# Editing an antibody Fv against a YdeI/OmpD-associated protein

The target is a bacterial YdeI/OmpD-associated family protein.

Target sequence: MPGNVKAALAKRELMETFRARPDYQQNDYLKWIALAVGPAAKDKRLQQMLEELETGGLFKGEPWTPPTPVTRATSKP

Starting Fv, numbered sequentially along each chain: VH: QVQLVESGGVVVQPGGSLRLSCAASGFAFRNYAMHWVRQAPGKGLEWVSLIRPGAGKAHYSDSVKGRFTISRDNSKNSLYLQMNSLRTEDTALYYCAKLDMARFVKEANDAWGQGTLVTVSS VL: QSVLTQPPSASGTPGQRVTISCSGSSANIGSGAVNWYQHLPGTAPKLLIYSDDKRPSGVPDRFSGSKSGTSASLAISGLQSEDEADYYCAATDTSRRVVFGGGTKLTVL

Predicted starting complex, target first:
């Protein structure tokens, strides 16, 4: 995780919320921010991620819903 | 169908306490920030509080900070507002809401309840 | 006292274009998305505009939103009698709290 992304998550107290996202979203968010061309575009994607974590129900602008949890002990939250 | 249903509004005395509830259905409640918004008689809408997704951090308007506590029970799809040290100016219709306030959303999906009336009067 | 300033009232005749202003600061409108709500007393508020200028499905295209700097505007073209309602702007501030305008009562003459 880039230091500026880690600092932004920590400052907004969103690190736990980020880590609660599915692994593919965590990895894709970080890749998506890193692939942006130039500091302004990187910052825009970072701010979008932070807002989506605060509001909920969004992943890179698209609605998402976690799979329905299985009530047995084998499911991971 | 997304629904939000508030309950618990009654007449209470100044200095009293009251707990409001909001039952949510039709969406993955734990995934969304949830809000309380109120409207005093003859006044406009006033944002009261929010709670972030999951067991997330709460934020409060200055008018209620220190007196009101927002909470959620994700296993019951329920949102709560504990109101302490009630004042006559807290008299209002209280709405439970899911507000999409993000800048980059492709389609907003707000939801509001019909409200529950709190009257603070001696 | 609302943080976002709206005119308390507006009026127009059927078919006219009416605009409702919403004035804030760099700490709210200047940094976050602006939503607009239509509110008929006795009902729940209804989202008209989100993300400054976007319409939810089912909202007529005669409703439009715009934002410039620290101000936002709702425009209603082709005014109809059913547009008579209260209208509120809302935004998130830099402390991640929501702020509403004081509301504008629109009368259709």
């Amino acid at each position: 995780m880039p230091g500026n992304v880690k600092a932004a998550l920590a400052k907004r107290e969103l690190m736990e919320t980020f880590r609660a996202r599915p692994d593919y979203q965590q990895n894709d968010y970080l890749k998506w921010i890193a692939l942006a061309v130039g500091p302004a575009a990187k910052d825009k994607r970072l701010q979008q991620m932070l807002e989506e974590l605060e509001t909920g129900g969004l992943f890179k602008g698209e609605p998402w819903t976690p799979p329905t949890p299985v009530t047995r002990a084998t499911s991971k939250p | 169908q997304v629904q939000l249903v508030e309950s618990g509004g009654v007449v209470v005395q100044p200095g009293g306490s009251l707990r409001l509830s909001c039952a949510a259905s039709g969406f993955a409640f734990r995934n969304y920030a949830m809000h309380w918004v109120r409207q005093a008689p003859g006044k406009g809408l006033e944002w009261v509080s929010l709670i972030r997704p999951g067991a997330g951090k709460a934020h409060y308007s200055d008018s209620v900070k220190g007196r009101f506590t927002i909470s959620r029970d994700n296993s019951k799809n329920s949102l709560y507002l504990q109101m302490n040290s009630l004042r006559t100016e807290d008299t209002a219709l209280y709405y439970c809401a899911k507000l999409d306030m993000a800048r980059f959303v492709k389609e907003a999906n707000d939801a509001w309840g019909q409200g529950t009336l709190v009257t603070v009067s001696s | 006292q609302s943080v976002l300033t709206q005119p308390p009232s507006a009026s127009g005749t059927p078919g006219q274009r009416v605009t409702i202003s919403c004035s804030g600061s760099s700490a709210n409108i200047g940094s976050g998305a602006v939503n607009w709500y239509q509110h008929l007393p006795g009902t729940a508020p209804k989202l008209l505009i989100y993300s400054d200028d976007k319409r939810p499905s089912g909202v007529p295209d005669r409703f439009s939103g715009s934002k410039s700097g620290t101000s936002a505007s709702l425009a209603i073209s082709g005014l109809q009698s059913e547009d008579e309602a209260d209208y509120y702007c809302a935004a998130t501030d830099t402390s991640r709290r929501v702020v509403f305008g004081g509301g504008t009562k629109l009368t259709v003459l």

All structures and binding effects here are computed predictions, not measurements.

## Step 1: VH P53W and M101Y

With P53W in CDR-H2 and M101Y in CDR-H3, the Fv is predicted to bind more weakly, so the starting design remains the baseline. VH Pro53 originally packs against target Glu54, while VH Met101 grazes target Thr55. The variant cannot be placed reliably on the target. The aromatic rings may be too bulky, but neither can be blamed individually.

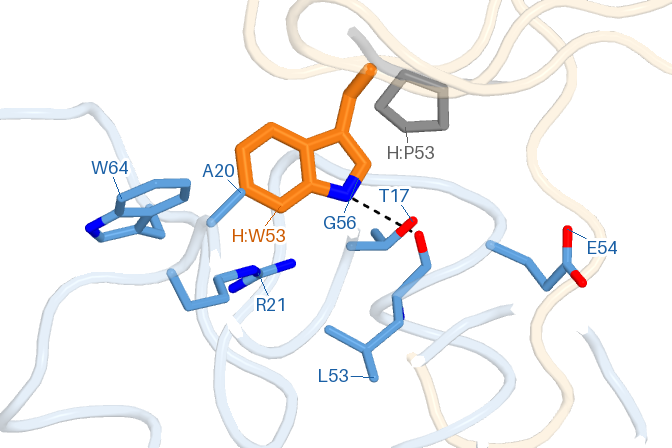
VH P53W near target Thr17, Leu53, Glu54 and Trp64, with the old side chain gray, the new one orange and target residues blue. Dashes in these pictures mark polar contacts in a single prediction; the description keeps to bonds found in a majority of the models.

## Step 2: VH N31Y

N31Y in CDR-H1 leaves predicted binding about the same and is not kept. Like Asn31, the tyrosine makes a backbone hydrogen bond with target Gly57 and rests on Pro66. It also reaches target Trp64, without apparent benefit.

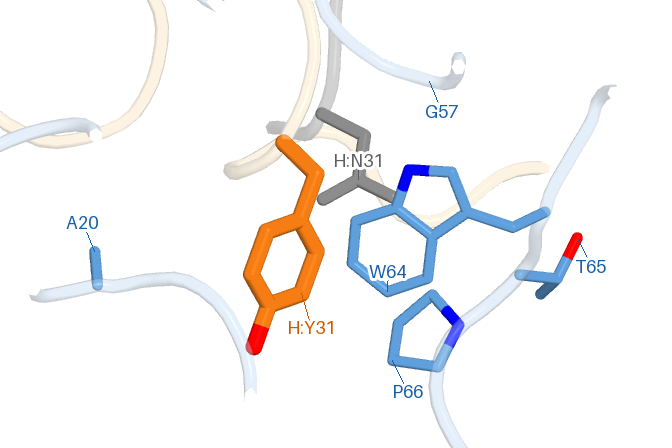
VH N31Y with target Gly57, Trp64, Thr65 and Pro66.

## Step 3: VH A33T

The A33T variant is predicted to bind about as tightly as the baseline, which stays. This CDR-H1 position retains its packing and backbone hydrogen bond with target Thr55, and threonine adds a bond to the target's Glu54 backbone. Neighboring residues gain contacts too, but VH Lys106 loses its backbone bond to target Gly61, perhaps offsetting them.

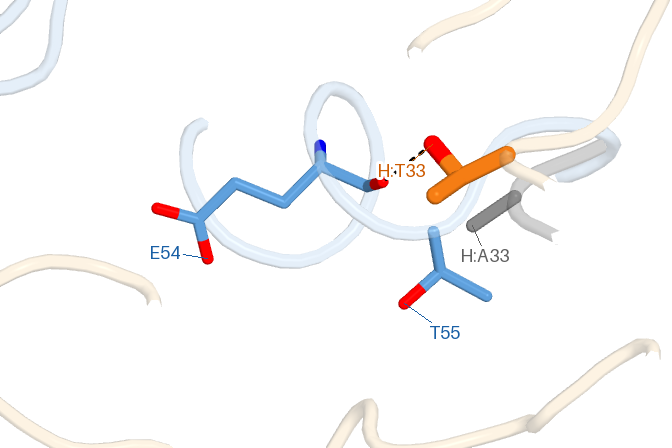
VH A33T beside target Glu54 and Thr55.

## Step 4: VH F104Y and V105I

Together, F104Y and V105I in CDR-H3 are predicted to bind more tightly and become the baseline. The partners are unchanged: VH residue 104 lies against target Lys44 and Gln48, and residue 105 against Leu58. A hydroxyl may suit those polar neighbors, and isoleucine may cover the leucine better, though their contributions are not separated.

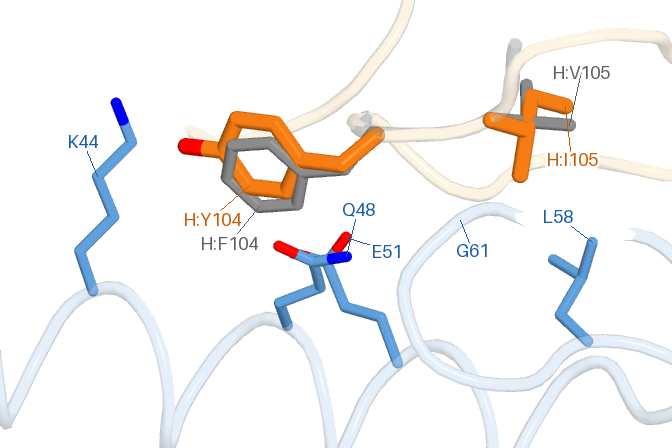
VH F104Y and V105I with target Lys44, Gln48 and Leu58.

## Step 5: VH R103K and VL R96Q

Pairing R103K in CDR-H3 with R96Q in CDR-L3 makes little difference to predicted binding, and neither is adopted. VH Lys103 keeps the backbone hydrogen bond to target Glu51 but loses arginine's packing and salt bridge. VL Gln96 gives up a salt bridge with target Glu54, yet replaces a like-charge approach to Arg12 with a hydrogen bond. Gains and losses plausibly cancel.

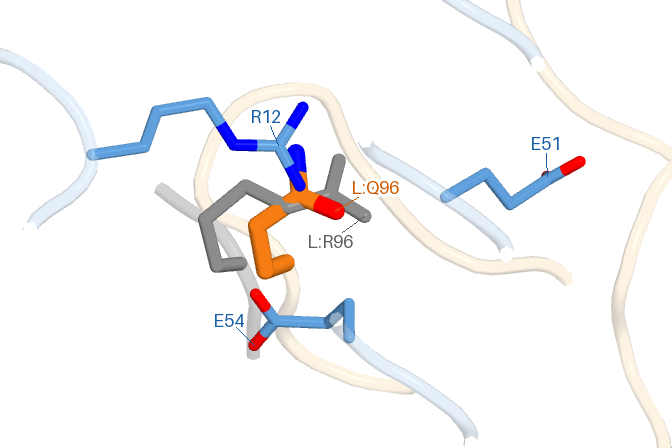
VL R96Q with target Arg12, Glu51 and Glu54.

## Step 6: VH P53A

P53A is predicted to bind more weakly and is dropped. In the current baseline, proline only brushes target Leu53 through Gly56, and alanine makes no lasting contact. With so little contact to lose, proline's value may lie in shaping CDR-H2.

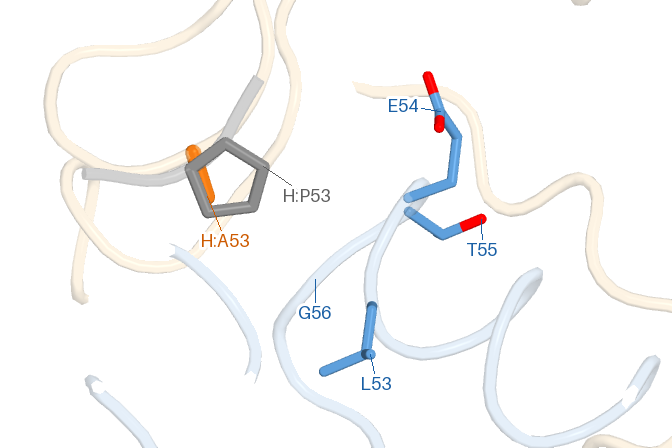
VH P53A near target Leu53 through Gly56.

## Step 7: VH D100A

The Fv carrying D100A in CDR-H3 is predicted to bind more tightly and takes over as the baseline. Asp100 grazes target Thr55, whereas alanine has no persistent contact, and the adjacent VH Met101 gains a backbone hydrogen bond to Thr55. Removing a negative charge near the target's acidic Glu51 to Glu54 stretch may help, as may letting the loop settle.

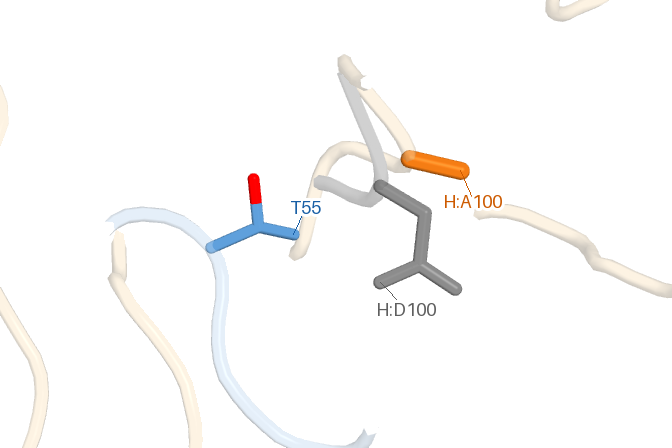
VH D100A near target Thr55.

## Step 8: VH A102T

With A102T in CDR-H3, the design is predicted to bind much more weakly, so alanine stays. Ala102 sits lightly against target Glu51, Thr55 and Leu58. Threonine hydrogen-bonds to Glu51, but VH Met101 loses its bond to Thr55, and VH Arg103 and Tyr104 stop packing on Glu51 and Lys44, respectively. The branched side chain seems to disturb the loop's fit.

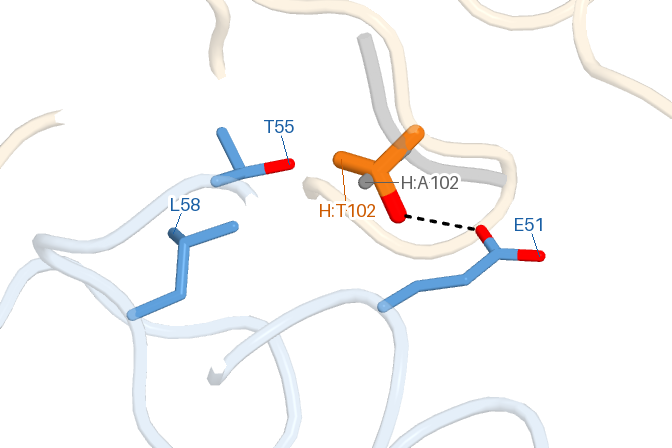
VH A102T among target Glu51, Thr55 and Leu58.

## Step 9: VH G54V, VH A55S and VL A33N

The combination of G54V and A55S in CDR-H2 with A33N in CDR-L1 is predicted to bind more tightly, and all three enter the baseline. None of the original residues touches the target consistently. VH Val54 now packs on target Glu16, Thr17 and Ala20, VH Ser55 skims the same region, and VL Asn33 stays out of contact. Valine covering this helix is a plausible explanation, although it is not tested alone.

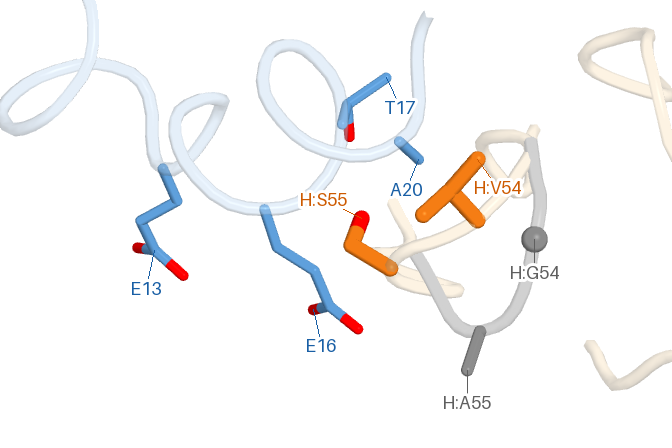
VH G54V and A55S beside target Glu13, Glu16, Thr17 and Ala20.

## Step 10: VH A102T and E107N

Combining A102T with E107N in CDR-H3 gives an Fv predicted to bind far more weakly, and both are discarded. Here Thr102 packs on target Thr55 and Leu58, while Asn107 loses glutamate's faint contact with target Gly61 and Pro63. VH Lys106 also loses its backbone bond to Gly61. Given step 8, threonine could account for the drop.

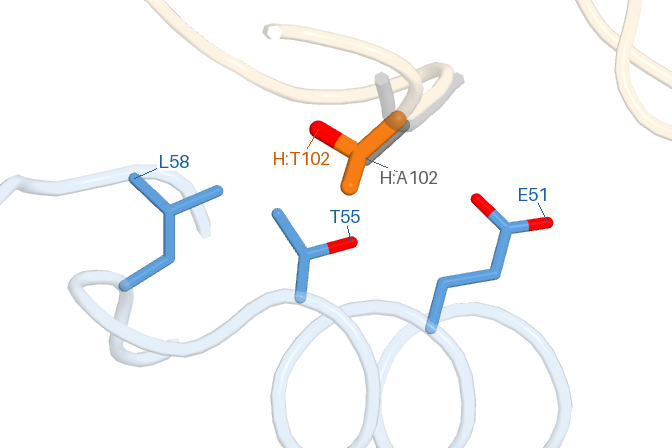
VH A102T with target Glu51, Thr55 and Leu58.

## Step 11: VH A108T and VL V98L

A108T in CDR-H3 plus V98L in CDR-L3 is predicted to bind much more weakly, leaving the baseline unchanged. Neither position has steady target contact before or after, so the contacts do not explain this. The larger side chains might disrupt packing within the Fv.

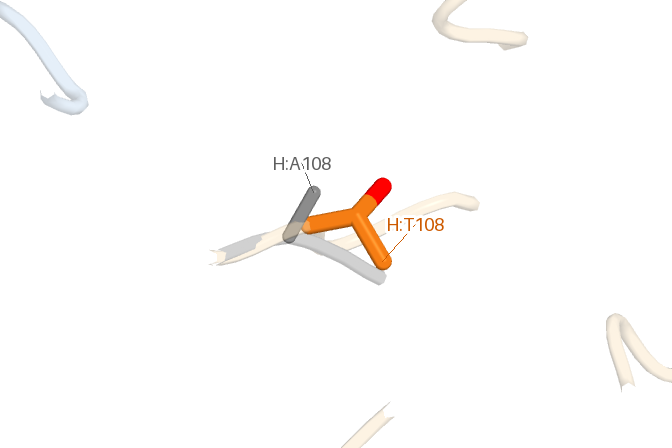
VH A108T, with no target residue close enough to draw.

## Step 12: VH A33I

The A33I variant is predicted to bind far more weakly and is set aside. Isoleucine preserves alanine's backbone bond and packing with target Thr55, so no lost contact accounts for the result. Since threonine is tolerated in step 3, isoleucine may be too large or too nonpolar here.

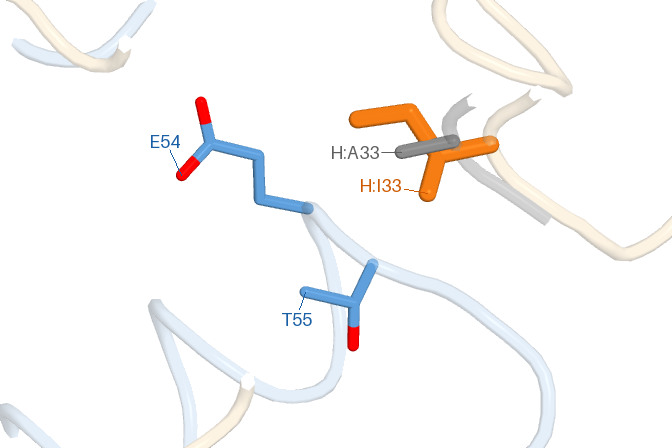
VH A33I next to target Glu54 and Thr55.

## Step 13: VH A102T

Applied alone to the current baseline, A102T is again predicted to bind much more weakly and is not retained. Threonine replaces alanine's light contacts with a hydrogen bond to target Glu51, and VH Tyr104 packs on that glutamate in place of VH Arg103. The repeated penalty suggests this position has little spare room.

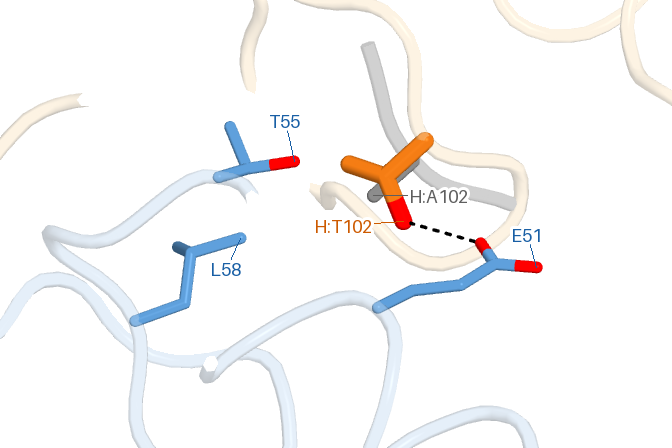
VH A102T near target Glu51, Thr55 and Leu58.

## Step 14: VH P53I and E107N

With P53I and E107N, the Fv is predicted to bind more weakly, and the baseline holds. Ile53 packs on target Thr17, which proline only grazes, and Asn107 keeps just a faint contact with target Pro63. Elsewhere, VL Arg96 loses its salt bridge to target Glu54 and VH Lys106 its packing on Gly61. Either edit could be responsible.

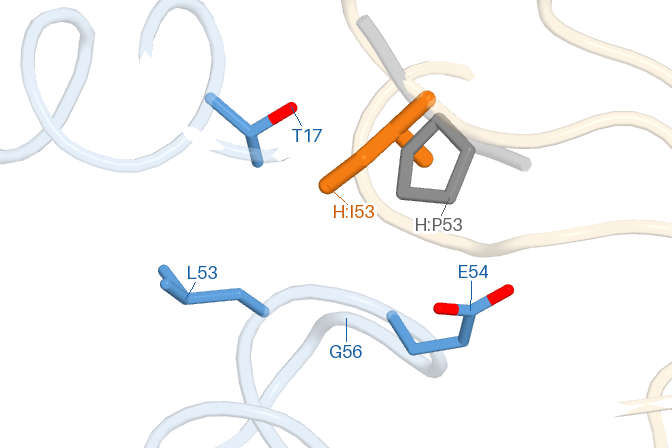
VH P53I with target Thr17, Leu53, Glu54 and Gly56.

## Step 15: VH P53I

P53I by itself is also predicted to bind more weakly, so proline stays and E107N is not needed to explain step 14. Isoleucine again packs on target Thr17, and VH Met101 regains its backbone bond to Thr55. Those gains cannot explain a loss, but the similar result with alanine points toward proline's backbone constraint.

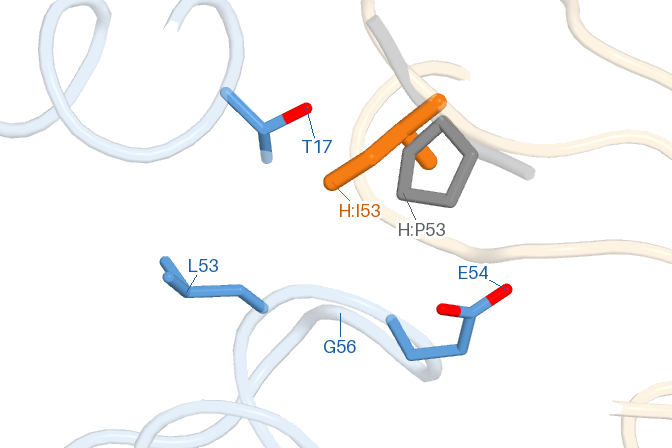
VH P53I near target Thr17, Leu53, Glu54 and Gly56.

## Step 16: VH Y32T

The design with Y32T in CDR-H1 is predicted to bind much more weakly and is dropped. Tyr32 lies against target Gly56 and Gly57, whereas threonine merely brushes Thr55. Glycines leave the backbone exposed, a surface that a flat ring probably covers better than a short side chain can.

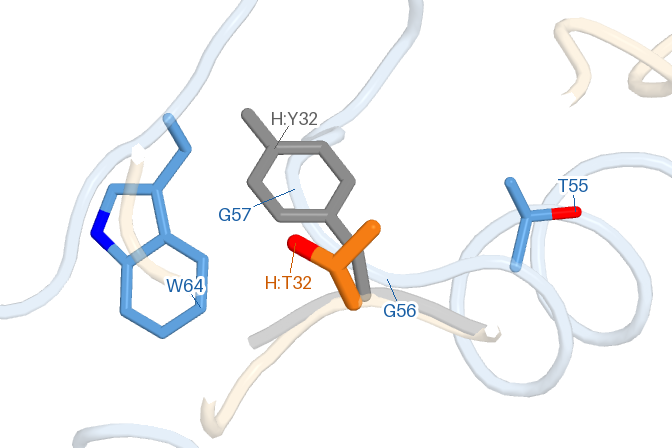
VH Y32T with target Thr55, Gly56, Gly57 and Trp64.

## Step 17: VH M101I

After M101I, the Fv is predicted to bind far more weakly, so methionine remains. Met101 only skims target Thr55, while isoleucine makes a backbone hydrogen bond to it, leaving the loss unexplained by contacts. A flexible, unbranched side chain may suit CDR-H3 better here.

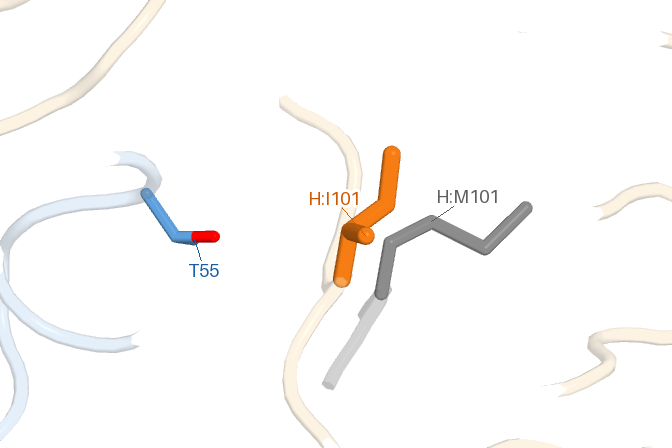
VH M101I beside target Thr55.

## Step 18: VH I105T

I105T is predicted to bind much more weakly and is not carried forward. Threonine still packs on target Leu58, but VH Lys106 stops packing on Gly61. A smaller, polar side chain is probably a poorer partner for leucine than either valine or isoleucine.

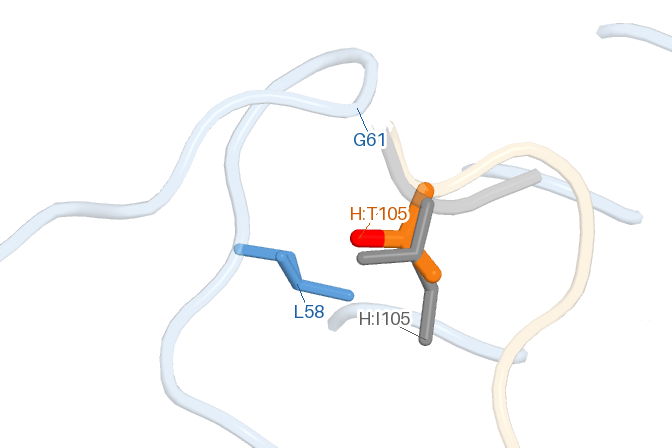
VH I105T with target Leu58 and Gly61.

## The resulting design

The best design is the step 9 baseline, carrying VH G54V, A55S, D100A, F104Y and V105I plus VL A33N. It is predicted to bind far more tightly than the start, with moderate confidence in the modelled interface.

Final sequence: VH: QVQLVESGGVVVQPGGSLRLSCAASGFAFRNYAMHWVRQAPGKGLEWVSLIRPVSGKAHYSDSVKGRFTISRDNSKNSLYLQMNSLRTEDTALYYCAKLAMARYIKEANDAWGQGTLVTVSS VL: QSVLTQPPSASGTPGQRVTISCSGSSANIGSGNVNWYQHLPGTAPKLLIYSDDKRPSGVPDRFSGSKSGTSASLAISGLQSEDEADYYCAATDTSRRVVFGGGTKLTVL

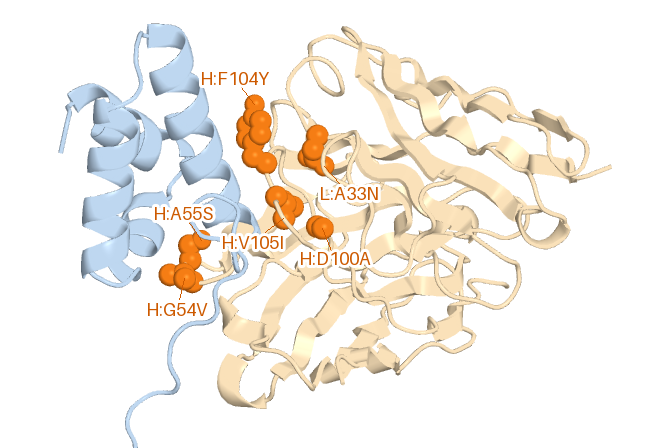
The final complex, with the target pale blue, the binder pale orange and side chains that differ from the start as orange spheres.

## What this target wants

The predictions favor a close fit along the target's Thr55 to Gly61 segment. VH residues 31, 33 and 106 make backbone hydrogen bonds there, an aromatic VH Tyr32 covers the glycines, and a hydrophobic VH Ile105 meets Leu58. On the helices, the favored design places VH Tyr104 against target Lys44 and Gln48, and VH Val54 against Glu16, Thr17 and Ala20, though both arrive with other edits.

Positive side chains meet the target's glutamates: VH Lys57 pairs with Glu13, VH Arg103 with Glu51, VH Lys106 with Glu62, and both VH Arg52 and VL Arg96 with Glu54. Not every salt bridge appears essential, since VH 103 and VL 96 tolerate a joint replacement.

The predictions also favor keeping VH Pro53, Met101 and Ala102, with alanine rather than aspartate at VH 100. They argue against isoleucine at VH 33, threonine at VH 32, 102 or 105, and enlarging VH 108 and VL 98 together. An added hydrogen bond or packing contact is not enough by itself to improve predicted binding.